# Mutational analysis of a minibinder against an EFG domain-containing protein

The target was the elongation factor EFG domain-containing protein from *Candidatus* Lokiarchaeota archaeon.

Target sequence: MILICIEFSPFGEMVEIDAQLVLLEPIYQTTIQIPPELIKKALNLLAKYQLKVNKVFQDNEYQTLIDFFMPVRYAMDFTEDIRNKTSGRAFWQNIFHSFQPVPSDIMDTIISDIRFRKGLSW

Starting minibinder sequence: NRVLLEFIENDIELLDKHAGVDPEKVKEYKEQLEELAEIAKANPDDEEIGDKVMDAAIRIHYKMMALLN

Here is the predicted structure of the unmutated complex.
Amino acid sequence: MILICIEFSPFGEMVEIDAQLVLLEPIYQTTIQIPPELIKKALNLLAKYQLKVNKVFQDNEYQTLIDFFMPVRYAMDFTEDIRNKTSGRAFWQNIFHSFQPVPSDIMDTIISDIRFRKGLSW
Amino acid sequence: NRVLLEFIENDIELLDKHAGVDPEKVKEYKEQLEELAEIAKANPDDEEIGDKVMDAAIRIHYKMMALLN
């Protein structure tokens, strides 16, 4: 998880530049390869983690590929779950994709904790 | 339900990109997927309907993969 301060102008023509603290987290682009009969289990697991499906296609008679984006903070748990749900028949590859703002519900908590520890309790 | 809708919409987009392969089948599958999407949107909290829509969408997915190969 990376802390970055990003300046925004909410109204470009009314510019007084505002400094705003925004926390970013790394995002994987993940591709999993599963037997085609297991596609439902895989899609349900993606729904459990509220992950965005990018692409689903059958690569060949024996494999379906699912491409999606996943925050790195989920990677360990997701990997364990997909291995269990597929009885070890899934393969996956994680490639760093981007940094994205953390969800708003956790951002305020993390920002408050950082400000409190640094004596910026405002 | 969001992943279900994303799955259906991605398949519709794929059909739009490959409409020239078999236009009649592409139209048929697209209409079926659009109907499934509407059913899912109309019943967002119904797990049984969502499960049945998912099963139907998966069946169409593999039919269209066989067509587009």

All structures and changes in binding came from computation, not experiment.

## 1. Arg2 and Val3

Mutating binder arginine 2 to proline and valine 3 to threonine was predicted to improve binding, and this variant became the incumbent, the design carried forward. Arg2 had only grazed target Gln50, and Pro2 made no lasting contact. Val3 had rested against target Leu43, Leu46, Ala47 and Val53, whereas Thr3 kept Ala47 and hydrogen-bonded to the Leu51 backbone. Binder Ile58 also gained target Leu43. Threonine adds a hydroxyl to a valine-like shape, which may have helped, but neither mutation was tested alone.

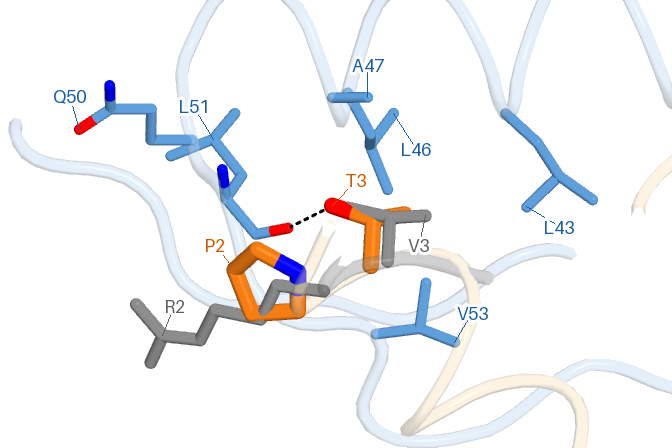
Arginine 2 to proline and valine 3 to threonine, with old side chains gray, new ones orange, and target residues including Leu43, Ala47 and Leu51 blue. These views use one predicted model apiece and draw its polar contacts as dashes; the text goes by what most predictions agree on, which may be fewer bonds.

## 2. Phe7 and Met54

Changing phenylalanine 7 to arginine and methionine 54 to serine had a strongly negative predicted effect. Phe7 had lain against target Ile39, Leu43 and Val56, and Met54 against Lys40 and Leu43. The variant could not be placed reliably. Bringing a charge to this hydrophobic patch, shortening the methionine, or both may have been responsible.

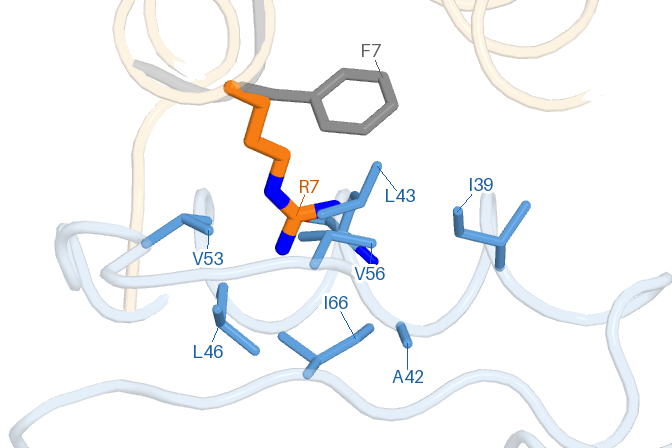
Phenylalanine 7 to arginine, overlaid on the incumbent's pose near target Ile39, Leu43 and Val56.

## 3. Lys41

Binder lysine 41 to arginine left predicted binding essentially unchanged and was not retained. Neither side chain, on the binder's second helix, made steady contact with the target.

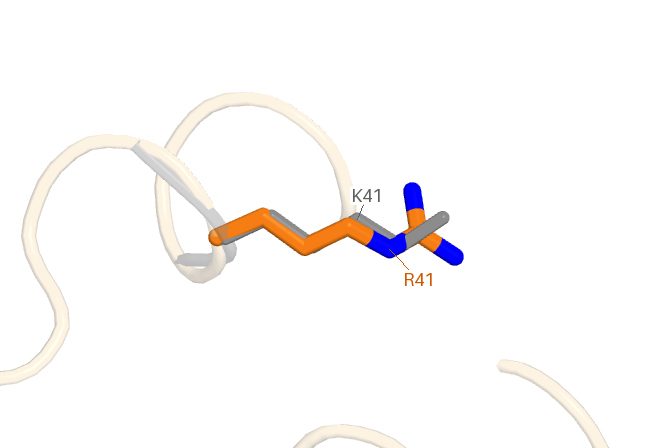
Lysine 41 to arginine, with no target residue near enough to draw.

## 4. Asn10 and Asp11

Asparagine 10 to valine and aspartate 11 to asparagine, both in the first helix, had a positive predicted effect and entered the incumbent. Asn10 had hydrogen-bonded to the backbone of target Val53 and Asn54, residues that Val10 only brushed. Position 11 had no steady partner before or after, while binder Met65 gained contact with target Phe57. These contacts did not clearly explain the gain.

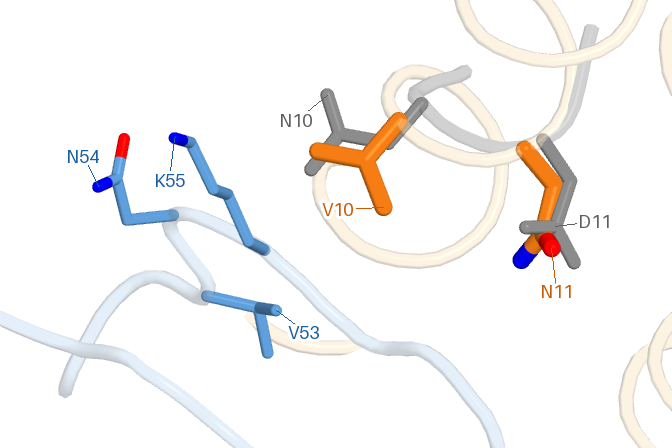
Asparagine 10 to valine and aspartate 11 to asparagine, beside target Val53, Asn54 and Lys55.

## 5. His61

Histidine 61 to leucine, in the third helix, was predicted to impair binding severely. His61 had leaned on target Val56, and no dependable complex emerged without it. Since leucine ordinarily suits a valine neighbour, the ring's flat shape or polarity probably mattered.

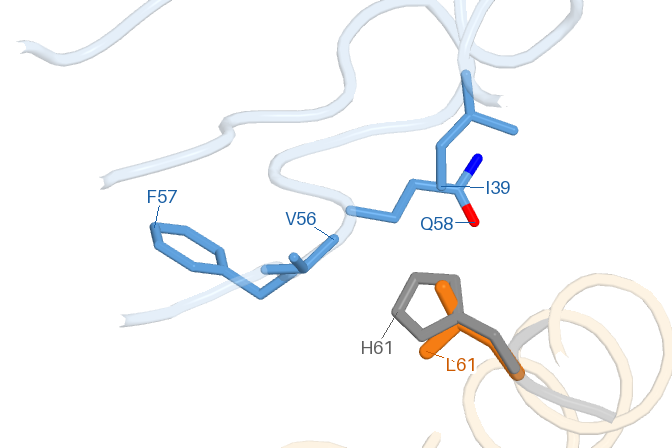
Histidine 61 to leucine, overlaid on the incumbent's pose near target Ile39, Val56 and Phe57.

## 6. Met65

For methionine 65 to tyrosine, the predicted effect was strongly negative. Met65 had lain along target Phe57 and Gln58, but the variant's placement was uncertain. A flexible methionine may have followed this strand in a way that a broad, rigid ring could not.

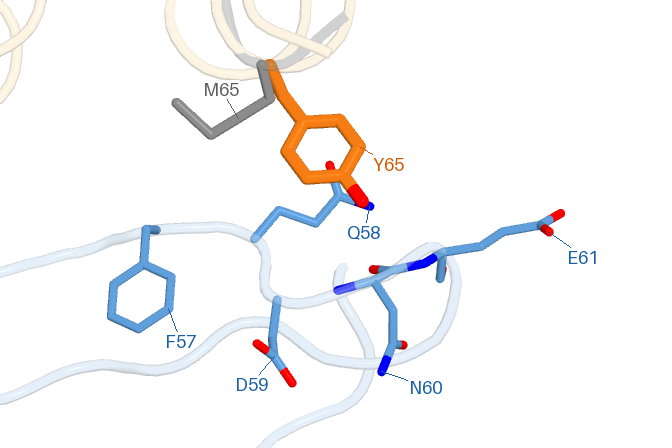
Methionine 65 to tyrosine, superimposed on the incumbent's pose beside target Phe57, Gln58 and Asp59.

## 7. Asp55

Mutating aspartate 55 to methionine was predicted to impair binding greatly. Asp55, in the third helix, had formed a salt bridge with target Lys40 and touched its side chain. The variant had no reliable binding orientation, plausibly because uncharged methionine could not sustain that pairing.

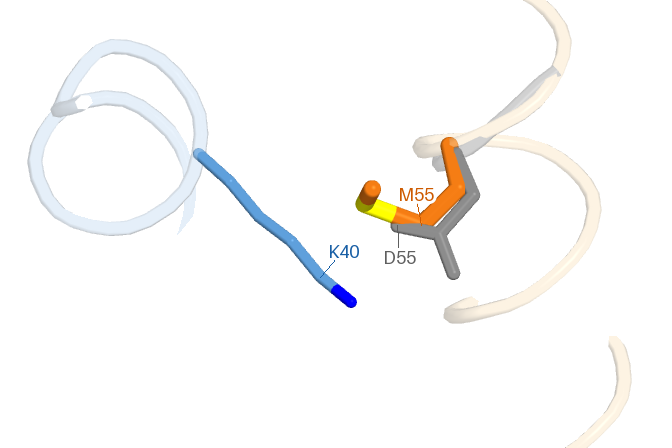
Aspartate 55 to methionine, overlaid on the incumbent's pose next to target Lys40.

## 8. Glu6

Glutamate 6 to lysine was predicted to improve binding and was carried forward. Both side chains extended from the first helix to target Lys52 and Val53, and binder Val10 now settled against Val53. Charge pairing would have favored glutamate beside Lys52, so the gain may instead have reflected closer packing nearby.

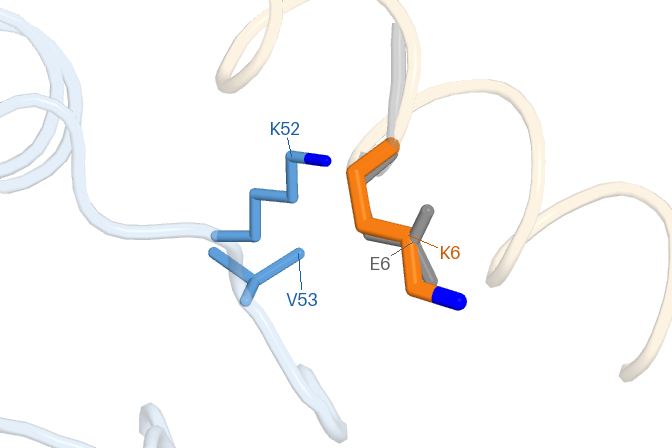
Glutamate 6 to lysine, beside target Lys52 and Val53.

## 9. Lys6

Changing lysine 6 to serine had a positive predicted effect and produced a new incumbent. Ser6 kept the contacts with target Lys52 and Val53 and added a hydrogen bond to the Val53 backbone. Binder Pro2 gained target Gln50, while Thr3 reached target Leu43 and hydrogen-bonded to the Leu46 backbone. The small hydroxyl-bearing side chain may have let the first helix sit closer.

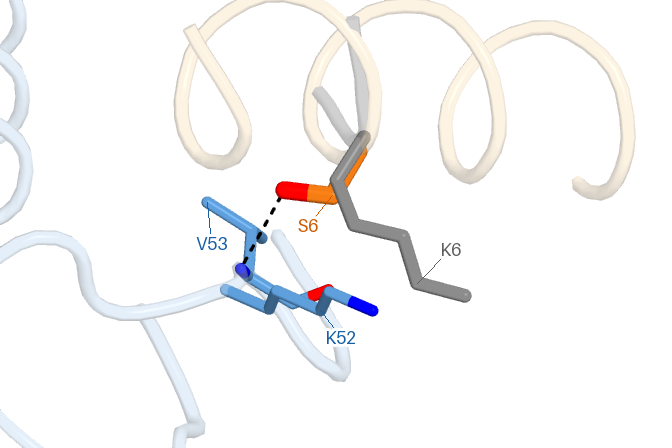
Lysine 6 to serine, beside target Lys52 and Val53.

## 10. Thr3 and Asn11

Together, threonine 3 to glycine and asparagine 11 to leucine were predicted to impair binding severely. Thr3 had nestled against target Leu43, Leu46 and Ala47, hydrogen-bonding to the backbone of Leu46, Ala47 and Leu51. Gly3 made only a main-chain hydrogen bond with Leu51, and Leu11 lost Asn11's faint contact with target Val56. Binder Leu14, His61 and Tyr62 parted from target Phe57, Val56 and Pro36, respectively, although Val10 gained target Lys55 and Met54 gained target Lys40. Losing the threonine side chain seemed the likelier cause, but this step did not isolate it.

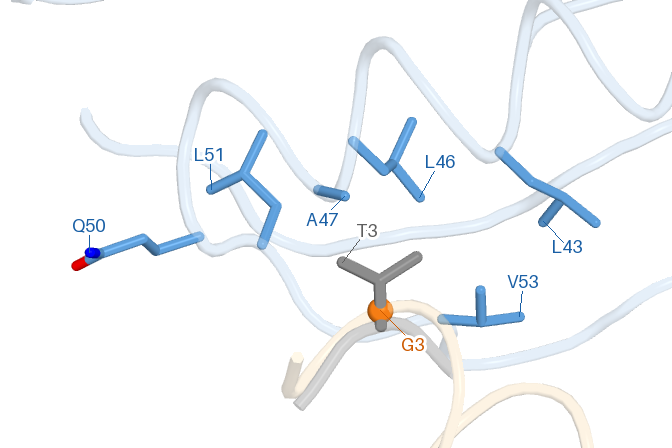
Threonine 3 to glycine, among target Leu43, Leu46, Ala47 and Leu51.

## 11. Pro2 and Tyr62

The predicted effect of proline 2 to isoleucine with tyrosine 62 to arginine was roughly neutral, and the incumbent stood. Ile2 touched target Gln50 and Lys52, as Pro2 had. Tyr62 had covered target Pro36 and Ile39 and hydrogen-bonded to the Pro36 backbone, whereas Arg62 merely skimmed Pro36, Glu37 and Ile39. Binder Thr3 also lost target Leu43. Either these contacts contributed little or the mutations offset each other.

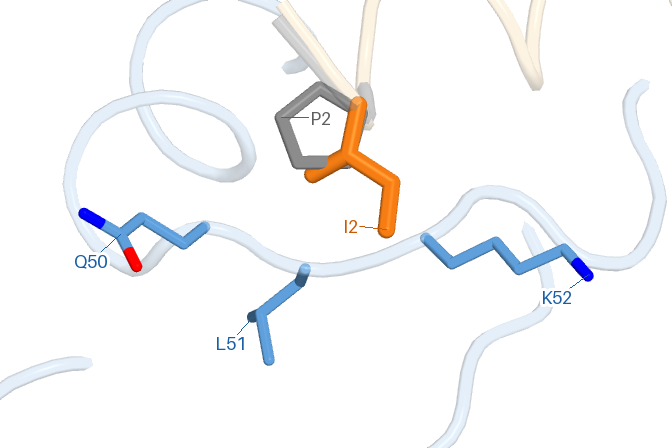
Proline 2 to isoleucine, near target Gln50, Leu51 and Lys52.

## 12. Asn1

Asparagine 1 to aspartate made no appreciable difference to predicted binding and was not kept. Both residues, at the binder's amino terminus, only grazed target Ala47, which probably left the new charge little influence.

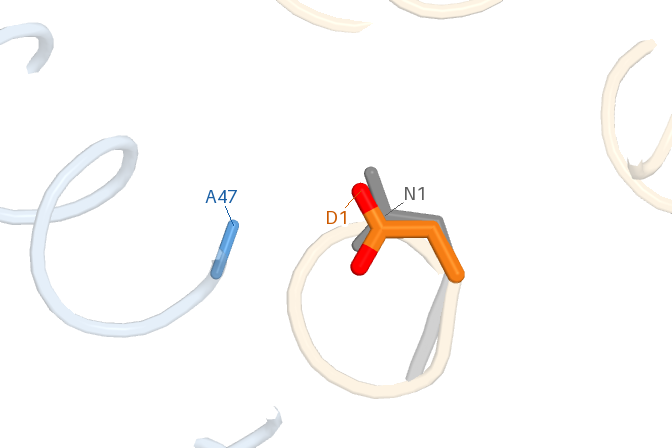
Asparagine 1 to aspartate, near target Ala47.

## 13. Asn1 and Ser6

Combining asparagine 1 to glutamine with serine 6 to aspartate had a strongly negative predicted effect. Gln1 lost the marginal contact with target Ala47. Asp6 still touched target Val53 and bonded to its backbone, but left Lys52. Binder Pro2 lost target Gln50 and Lys52, and Thr3 lost target Leu43. On the third helix, Asp55 gained packing against target Lys40, while Tyr62 reached target Gln58 and hydrogen-bonded to Thr64. The start of the first helix appeared to have loosened, though either mutation could have contributed.

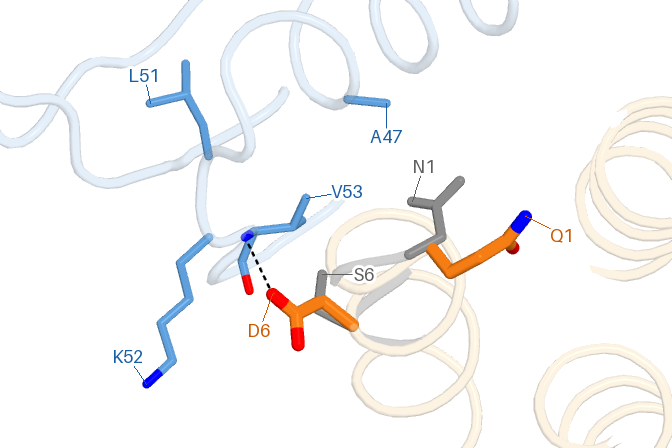
Asparagine 1 to glutamine and serine 6 to aspartate, with target Ala47, Lys52 and Val53.

## 14. Ser6 and Phe7

Serine 6 to glutamate with phenylalanine 7 to methionine was predicted to impair binding greatly. Ser6 had engaged target Lys52 and Val53, and Phe7 the target's Ile39, Leu43 and Val56, but no trustworthy arrangement was found for their replacements. Glutamate had already fared worse at position 6, and removing the aromatic ring may have added to the cost.

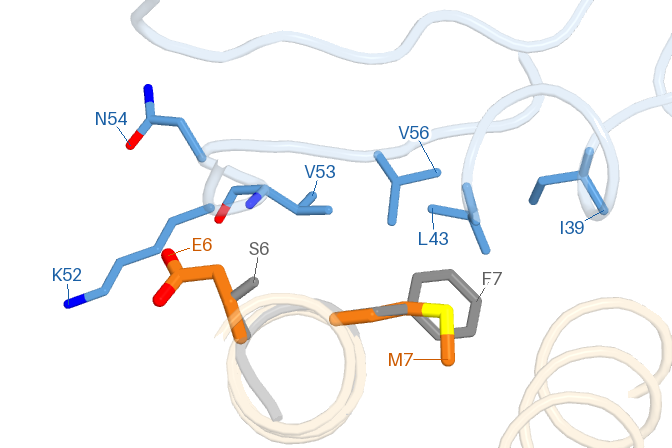
Serine 6 to glutamate and phenylalanine 7 to methionine, overlaid on the incumbent's pose near target Ile39, Leu43, Lys52 and Val53.

## 15. Asp55

With aspartate 55 to glutamate, predicted binding stayed about level, so aspartate remained. Glu55 preserved the salt bridge with target Lys40 and also lay against its side chain, while binder Asn69 lost its hydrogen bond to the target's Gln58 backbone. Read alongside step 7, this suggested that negative charge mattered more here than length.

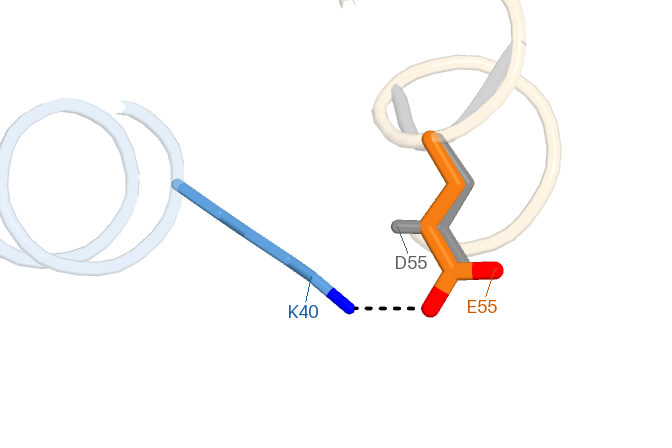
Aspartate 55 to glutamate, next to target Lys40.

## 16. Phe7 and Val10

For phenylalanine 7 to tyrosine with valine 10 to glutamine, the predicted effect was negative. Tyr7 kept target Ile39, Leu43 and Val56 and added Val53, while Gln10 kept target Val53 and Asn54 and added Val56. Binder Asp55 and Tyr62 gained packing against target Lys40 and Gln58, respectively. However, binder Leu14 and Met65 lost target Phe57, and Asn69 lost its bond to the target's Gln58 backbone. The larger, more polar side chains may have gained local contacts at the expense of the fit farther along the strand.

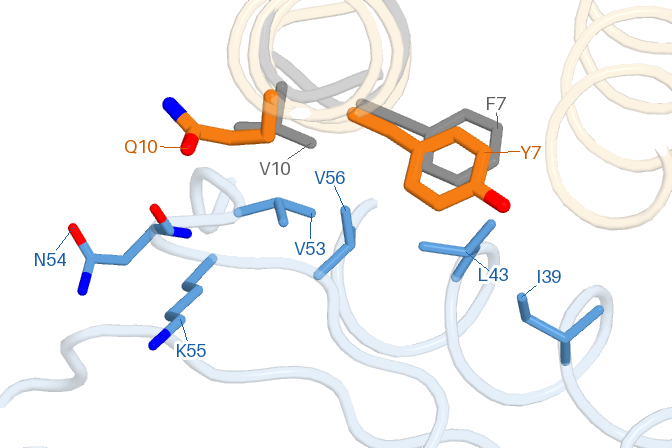
Phenylalanine 7 to tyrosine and valine 10 to glutamine, with target Ile39, Leu43, Val53 and Val56.

## The resulting design and the target's preferences

The incumbent from step 9 was the best overall, with far better predicted binding than the starting design. Its new residues were Pro2, Thr3, Ser6, Val10 and Asn11.

Final sequence: NPTLLSFIEVNIELLDKHAGVDPEKVKEYKEQLEELAEIAKANPDDEEIGDKVMDAAIRIHYKMMALLN

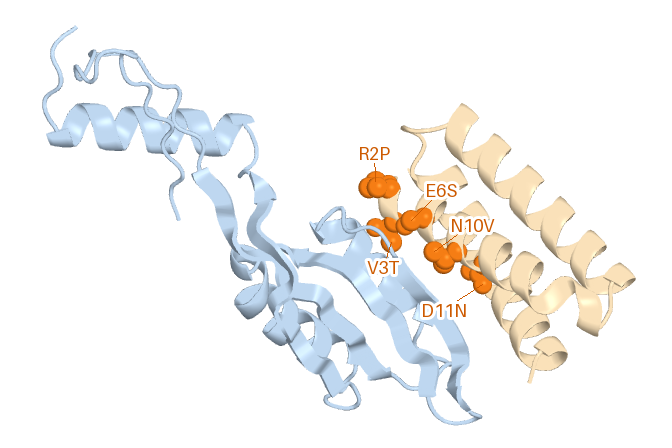
The final complex, with the target pale blue, the binder pale orange and side chains that differ from the start as orange spheres.

The predictions favored a binder whose first and third helices covered the target's Ile39–Ala47 helix and neighbouring Asn54–Gln58 strand. On the first helix, they favored small hydroxyl-bearing residues, Thr3 and Ser6, that bonded to the target backbone. Beyond these came nonpolar side chains: Phe7 on the target's Ile39, Leu43 and Val56 patch, Val10 on target Val53, and Leu14 on target Phe57. On the third helix, they favored an acid at position 55, joining Asp51 at target Lys40, together with histidine at 61 and flexible methionine at 65 along the strand. Binder Met54 and Ile58 added hydrophobic contact with target Leu43.

The clearest changes to avoid, as modelled, were replacing the acid at binder position 55 with a nonpolar residue and introducing leucine at 61 or tyrosine at 65. Glutamate at 6 was also disfavored, despite the nearby target lysine. Glycine at 3, aspartate at 6 and every replacement of Phe7 appeared in poorer designs, although always alongside another mutation.